Designing a minibinder against a YwqK family antitoxin

The target was the toxin-antitoxin system YwqK family antitoxin from a Gemmatimonadota bacterium.

Target sequence: MRIILPVVLLVVLGCRPTAPEPRDMNTLDIEGRIWVDPLIGEPFTGPYESYYENGSVYERGMFRDGRFEGPFETFYDNGQLYRQGTFKIWTQAELEEQRPRTRLDGPYESYFEDGRLWTKGIFKDGVECGEWFEDGENLTYSPCVRN

Starting binder sequence: QTVDLDQFVEVAAEELELSESETELLKKLLEEAGSSEVKTVLSVLRKFNIKTGFLYADVIDLLAWYVYEYVEKQQ

The two are predicted to dock like this:
């Protein structure tokens, strides 16, 4: 039996952690360099959502210690997927030295409202790199550099 | 906390490379809101983001960065 169990492997064993309800982004505050939960006065960690005026989801993603990190999705107001990608996951050293702006880092896709692929590629530290597809055209950017 | 709205528009236009029409939209939304409180500016940016199609995190996190660089450092 394997002992080390990431969250995905817990699902395989029939035990699934309950995901927290996403926080409405409009209820978070800015305090200095980070996003805080004003109800408890601490940096927010957990899932978030933002909404169109009609109440449908515009964007969902994750916060860690008051910063956007990890997988995100955005939607058209009809509920169709618009974008999916990954916000850069910051190292402790990076966070201690500066206030970096949120950047994309990793796979990225976007779609037309009818579900056709619009763009697909990889961001590295906020910059397109490697092979991309853009509105029917294949593009080559500088290679995705290691580190 | 309050924001110098003219300065914020200038910074946002440069950092997000806003077109003239996008800059005028941002100015219009800020004028309509009638307040320079950070929380009000945040709600304006939500509307701006939806109308322009920018990634929400790019626009909203710019406000957090702006507050750090231009408001809190002045204290």
């Amino acid at each position: 039996m394997r002992i080390i169990l990431p969250v995905v492997l817990l699902v395989v064993l029939g035990c699934r952690p309950t995901a927290p309800e996403p926080r409405d982004m409009n209820t978070l505050d800015i305090e200095g360099r980070i996003w805080v939960d004003p109800l408890i006065g601490e940096p927010f960690t957990g899932p978030y959502e933002s909404y169109y005026e009609n109440g449908s989801v515009y964007e969902r993603g994750m916060f860690r210690d008051g910063r956007f990190e990890g997988p995100f999705e955005t939607f058209y107001d009809n509920g169709q997927l618009y974008r999916q990608g990954t916000f850069k996951i910051w190292t402790q050293a990076e966070l201690e030295e500066q206030r970096p702006r949120t950047r994309l880092d990793g796979p990225y896709e976007s779609y037309f409202e009818d579900g056709r692929l619009w763009t697909k590629g990889i961001f590295k530290d906020g910059v397109e790199c490697g092979e991309w597809f853009e509105d029917g055209e294949n593009l080559t950017y500088s290679p995705c550099v290691r580190n | 906390q309050t924001v110098d709205l003219d300065q914020f528009v200038e910074v946002a236009a440069e950092e997000l490379e806003l077109s003239e029409s996008e800059t005028e939209l941002l100015k219009k939304l800020l004028e309509e809101a009638g307040s320079s409180e950070v929380k009000t500016v945040l709600s304006v940016l939500r509307k701006f983001n939806i109308k322009t199609g920018f990634l929400y995190a790019d626009v909203i996190d710019l406000l957090a960065w702006y507050v750090y660089e231009y408001v809190e450092k002045q204290q």

All structures and outcomes here came from computational prediction, not from an assay.

1. The first mutant carried Asn49Ala in binder helix 3, where the asparagine had rested against and hydrogen-bonded to target Tyr58. It was a better predicted binder than the start, and the mutation was kept. Ala49 made a backbone hydrogen bond to that tyrosine, and binder Arg46 gained hydrogen bonds to target Met25 and Asn26. A smaller side chain may have let the helix settle closer.

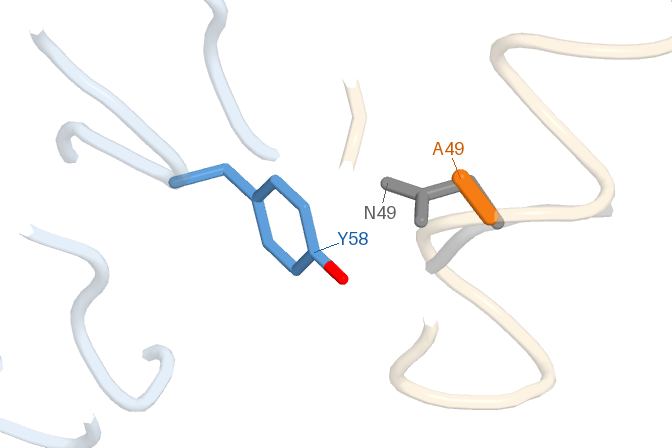
Asn49Ala beside target Tyr58, with the old side chain gray, the new one orange and the target residue blue. In every panel, a dashed line is a polar contact in that particular model; a bond that most other predictions lack is treated as absent in the text.

2. Glu15Leu in helix 1, Phe54Val in the loop and Asp58Asn in helix 4 came together. Glu15 had formed a salt bridge with target Arg101, Phe54 a backbone hydrogen bond with target Tyr58, and Asp58 had grazed target Arg101 and Thr102. Relative to the best design so far, the set was predicted to be strongly deleterious. No reliable pose emerged, but removing two negative charges near an arginine may have contributed.

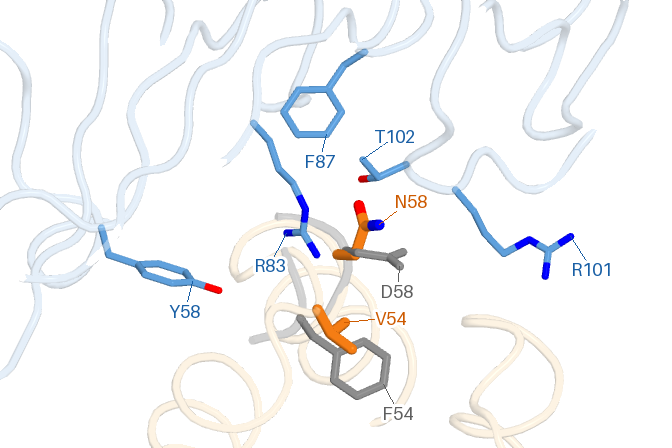
Phe54Val and Asp58Asn with target Tyr58, Arg83, Phe87, Arg101 and Thr102.

3. Ala57Met lengthened a helix 4 residue that had touched target Phe68 and Phe87 and bonded through its backbone to target Glu59. The change was predicted to be neutral and was not kept. Methionine also reached target Met25 and Tyr48, but the backbone bond disappeared, so gains and losses perhaps cancelled.

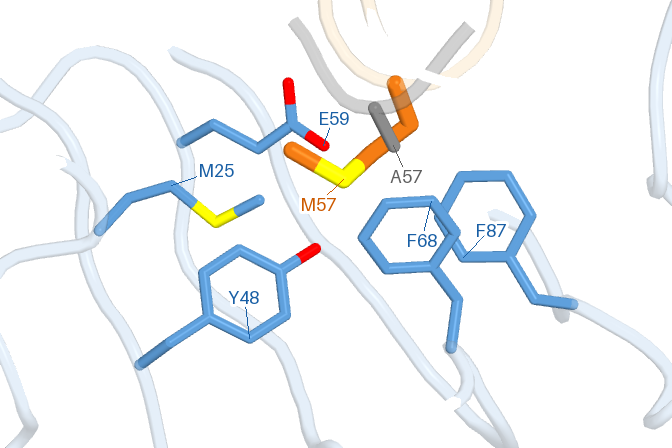
Ala57Met among target Met25, Tyr48, Glu59, Phe68 and Phe87.

4. Lys39Arg and Arg46Glu in helix 3 accompanied Leu62Ala in helix 4. The old residues had, respectively, paired with target Asp29, hydrogen-bonded to target Met25 and Asn26, and leaned on target Arg101. This mutant was a far poorer predicted binder. It could not be placed with confidence, so no contacts explained the loss.

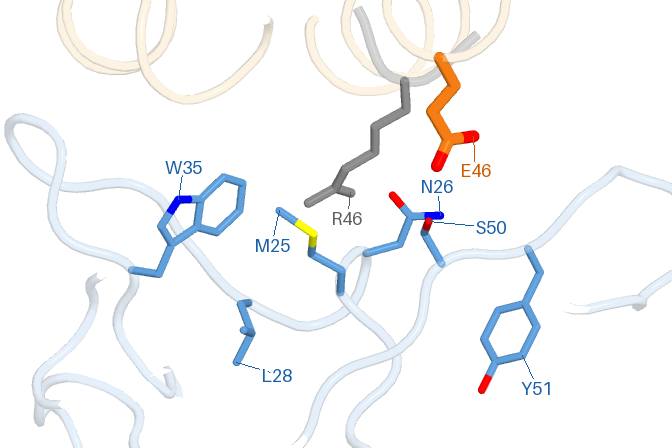
Arg46Glu near target Met25, Asn26 and Trp35.

5. Arg46Gln and Leu62Phe again replaced the arginine bonded to target Met25 and Asn26 and the leucine against target Arg101. The pair was predicted to be strongly beneficial, and both were carried forward. Gln46 had no stable contact, Phe62 stayed on Arg101, and binder Leu42 and Tyr56 gained packing against target Met25 and Tyr48, respectively. An aromatic ring may suit arginine's flat, charged end, although neither mutation was tested alone.

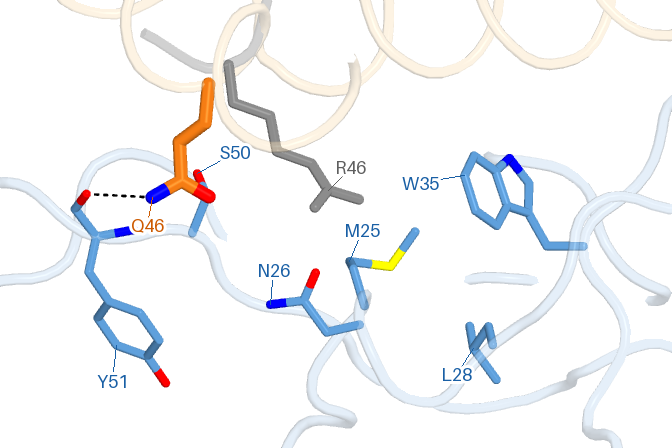
Arg46Gln near target Met25, Asn26 and Ser50.

6. Gln46Ile changed a residue without a steady partner, while Trp65Asp removed a helix 4 ring lying against target Arg33 and Arg101. The result was a much poorer predicted binder than the best design so far. Ile46 only brushed target Asn26, and Asp65 formed salt bridges with both arginines. Those charge pairs apparently could not offset the lost ring, the branched residue at 46, or both.

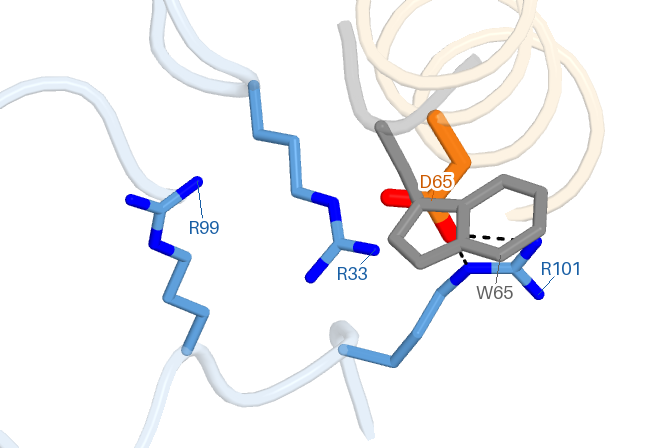
Trp65Asp with target Arg33, Arg99 and Arg101.

7. Leu55Val and Tyr68Met were tried together. In the loop, Leu55 had touched target Glu59, Phe72, Arg83 and Phe87; in helix 4, Tyr68 had covered target Gly32 and Arg33 and hydrogen-bonded to Arg99. The prediction was strongly deleterious. Valine lost the Glu59 contact, and methionine lost Gly32 and the hydrogen bond, suggesting a looser fit at one or both sites.

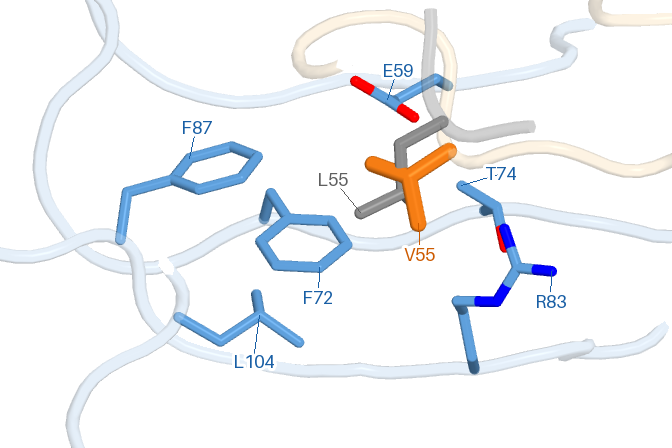
Leu55Val with target Glu59, Phe72, Arg83 and Phe87.

8. Tyr56Lys, Ala57Lys and Glu72His all fell in helix 4. Tyr56 and Ala57 had occupied a largely aromatic target patch including Tyr48, Tyr58, Phe68 and Phe87, while Glu72 had bonded to the backbone of target Gly32. This was a far poorer predicted binder, with no trustworthy pose. Burying two lysines in that patch was plausibly costly.

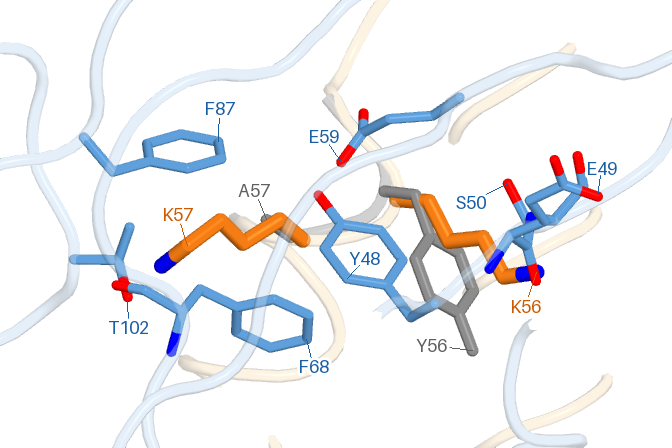
Tyr56Lys and Ala57Lys, laid onto the earlier design's pose, near target Tyr48, Glu59, Phe68 and Phe87.

9. Ile60Leu reshaped a helix 4 side chain seated against target Trp35 and Phe68. It was predicted to be deleterious. Leucine kept both contacts and reached target Met25, which binder Leu42 no longer touched, and binder Asp61 lost its salt bridge to target Arg33. Since the two side chains are isomers, shape was the likely cause.

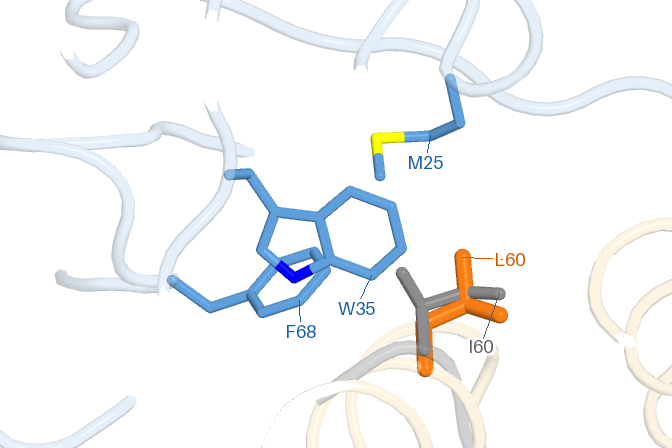
Ile60Leu beside target Met25, Trp35 and Phe68.

10. Ala49Leu and Ile60Tyr enlarged the alanine bonded to target Tyr58 and the isoleucine touching target Trp35 and Phe68. Together they gave a much poorer predicted binder. Leu49 exchanged the backbone bond for packing, and Tyr60 extended to target Met25. Bulk at either position may have kept the binder from seating fully.

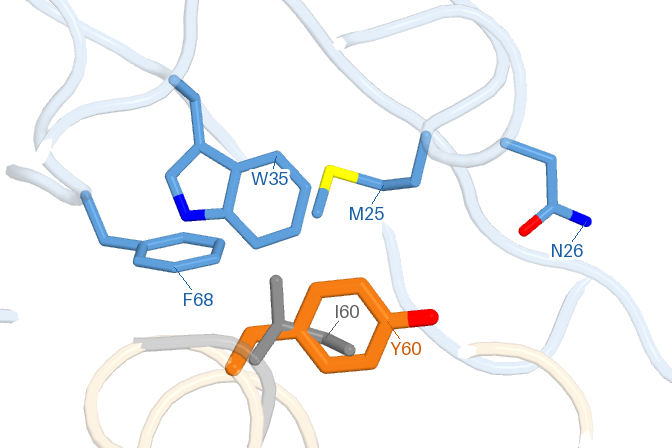
Ile60Tyr with target Met25, Asn26, Trp35 and Phe68.

11. Ala49Leu was next paired with Glu72Lys, at positions that had hydrogen-bonded to target Tyr58 and Gly32, respectively. The combination was predicted to be strongly deleterious. Leu49 again lost the backbone bond, and Lys72 found no lasting partner. Suspicion fell on the leucine, though the charge reversal could also have mattered.

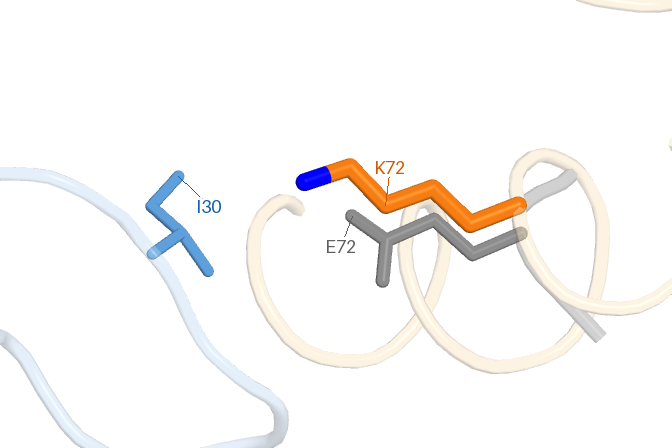
Glu72Lys near target Ile30, with the old binder laid onto the new pose.

12. Leu63Phe and Tyr68Phe altered helix 4, where Leu63 had touched target Ile30, and Tyr68 target Gly32, Arg33 and Arg99. A far poorer predicted binder resulted. Phe63 still met Ile30, while the new ring at 68, lacking a hydroxyl, lost Arg99. Crowding at 63 or the missing hydrogen bond might have contributed, but this mutant could not separate them.

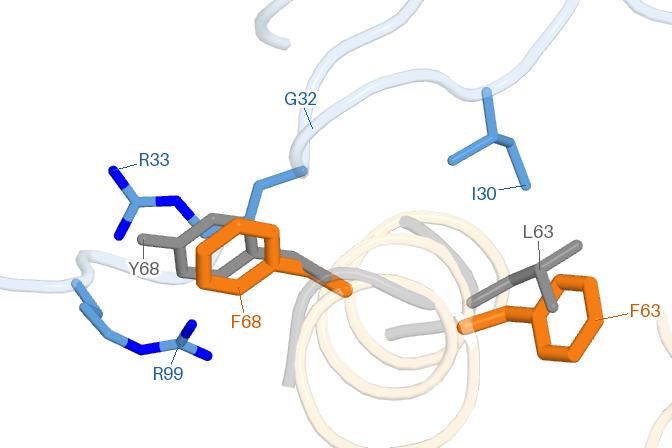
Leu63Phe and Tyr68Phe with target Ile30, Gly32, Arg33 and Arg99.

13. Asp58Pro was combined with Ile60Leu. Asp58 had skimmed target Phe87, Arg101 and Thr102, and Ile60 had rested on target Trp35 and Phe68. The pair was predicted to be deleterious. Proline packed against Phe87 and Thr102, and leucine retained both aromatic partners. Ile60Leu alone had fared similarly, so it may have accounted for the loss.

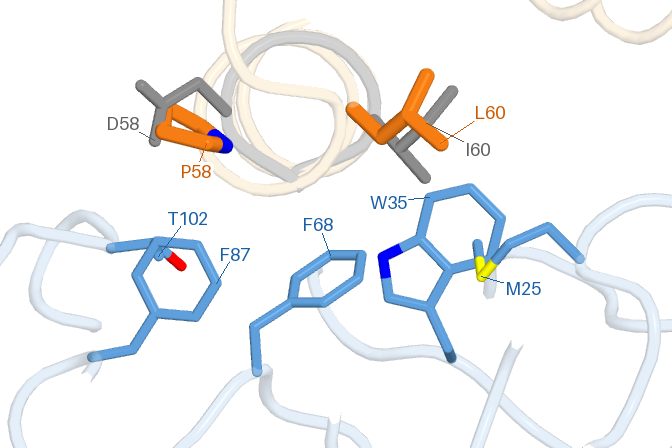
Asp58Pro and Ile60Leu with target Met25, Trp35, Phe68, Phe87 and Thr102.

14. Gln46Val replaced a helix 3 residue that had no persistent contact with the target. The mutant was a far poorer predicted binder and had no dependable pose, leaving no contacts to explain it. Valine, like the isoleucine tried earlier, is nonpolar and branches next to the backbone, which may suit this helical site poorly.

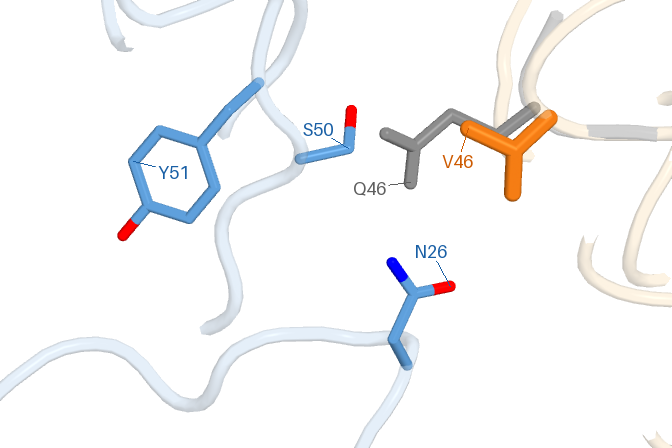
Gln46Val near target Asn26, Ser50 and Tyr51.

15. Tyr56Val came with Tyr68Phe. Tyr56 had spanned target Met25, Tyr48, Ser50, Tyr58, Glu59 and Phe68, and binder Tyr68 had hydrogen-bonded to target Arg99. The predicted effect was neutral, and neither was kept. Val56 retained Ser50, Tyr58 and the backbone bond to Glu59, while binder Gln46 gained hydrogen bonds to target Asn26 and Ser50, possibly in compensation. Losing the Arg99 bond seemed tolerable here, pointing toward Leu63Phe as the problem in mutant 12.

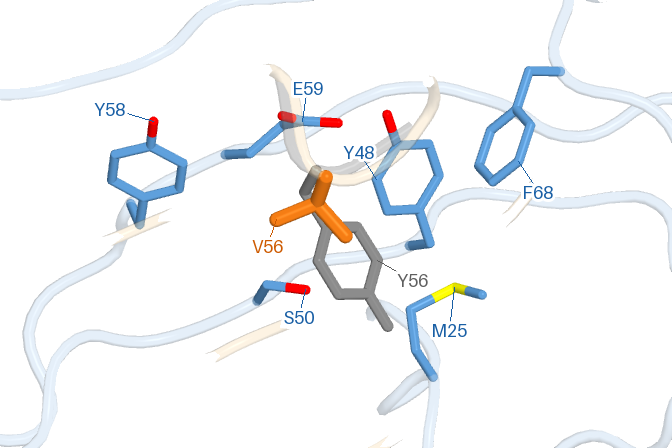
Tyr56Val among target Met25, Tyr48, Ser50, Tyr58, Glu59 and Phe68.

16. Ala49His and Val67Tyr changed the helix 3 alanine bonded to target Tyr58 and a helix 4 valine against target Ile30. They were predicted to be strongly deleterious. Tyr67 kept its partner, while His49 touched and hydrogen-bonded to Tyr58 much as the original asparagine had. This again suggested a preference for a small residue at 49, without clearing Val67Tyr.

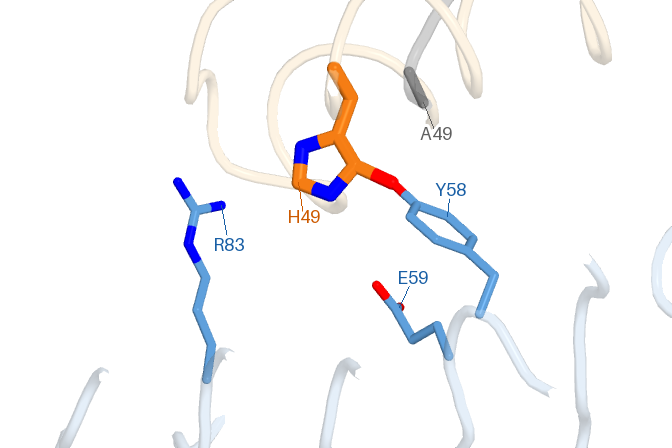
Ala49His with target Tyr58, Glu59 and Arg83.

17. Ala57Tyr put a ring where alanine had touched target Phe68 and Phe87 and bonded to target Glu59. It made a much poorer predicted binder. Tyrosine lay against target Phe87, Thr102 and Leu104, the backbone bond vanished, and binder Leu55 lost target Phe72 and Phe87. Unlike flexible methionine, the rigid ring probably displaced that leucine.

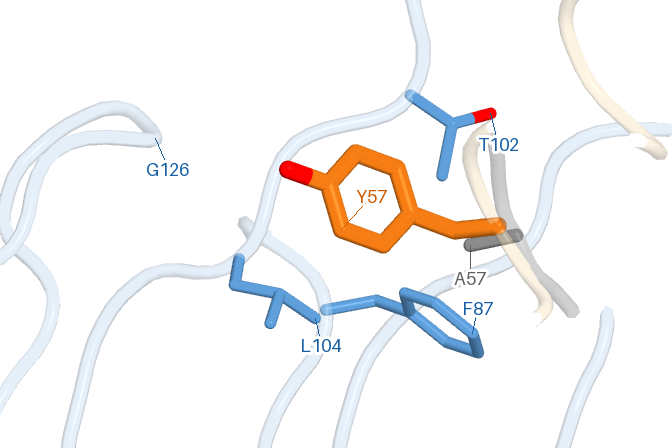
Ala57Tyr near target Phe87, Thr102 and Leu104, with the old binder laid onto the new pose.

18. Phe54Lys, Tyr56Val and Ile60Ala were combined. Phe54 had made a backbone bond to target Tyr58, Tyr56 had covered the aromatic patch, and Ile60 had met target Trp35 and Phe68. This was a better predicted binder than the best design so far, and all three were kept. Lys54 added a backbone bond to target Arg83, Val56 behaved as in mutant 15, and Ala60 retained both partners. Binder Gln46 again bonded to target Asn26 and Ser50. Smaller side chains may have allowed a closer fit, but no single mutation could be credited.

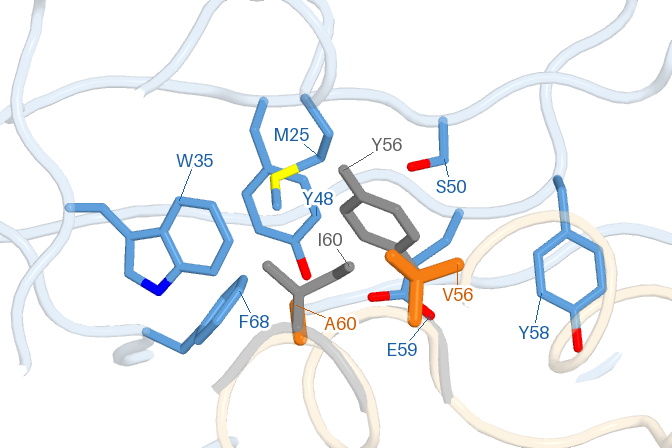
Tyr56Val and Ile60Ala with target Trp35, Ser50, Tyr58, Glu59 and Phe68.

Mutant 18 was the best design overall and a far better predicted binder than the start. It carried Arg46Gln, Asn49Ala, Phe54Lys, Tyr56Val, Ile60Ala and Leu62Phe.

Final binder sequence: QTVDLDQFVEVAAEELELSESETELLKKLLEEAGSSEVKTVLSVLQKFAIKTGKLVADVADFLAWYVYEYVEKQQ

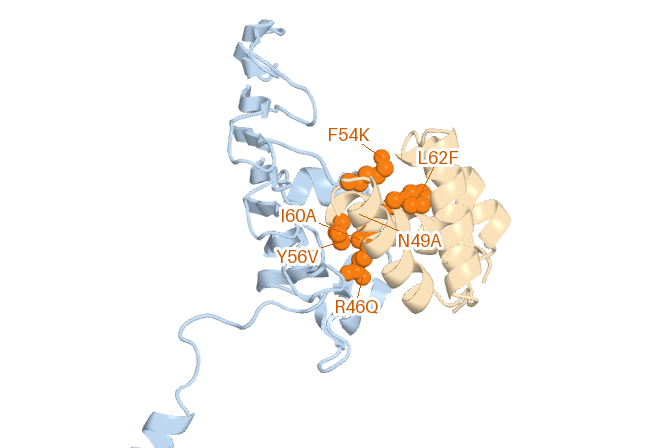
The final complex, with the target pale blue, the binder pale orange and side chains that differ from the start as orange spheres.

The predictions favored a binder whose backbone, at 49, 53, 54, 56 and 57, hydrogen-bonded to target Tyr58, Glu59 and Arg83. Alanine suited binder positions 49, 57 and 60, valine sufficed at 56, and leucine at 55 met target Phe72 and Phe87. Aliphatic binder residues at 42, 63, 64 and 67 covered target Met25, Ile30 and Trp35. Polar contacts came from binder Lys39, Gln46, Asp61 and Glu72, while Trp65 and Tyr68 lay against target arginines. Binder Phe62 arrived with the largest predicted gain, but it was not among the final contacts, so its role remained uncertain.

The predictions disfavored valine at binder position 46, tyrosine at 57 and leucine at 60, each tested alone. Combined mutations argued less directly against bulk at 49 or 63, lysines at 56 and 57, a shorter side chain at 55 and aspartate at 65. Added contacts, even salt bridges, did not by themselves make a better predicted binder.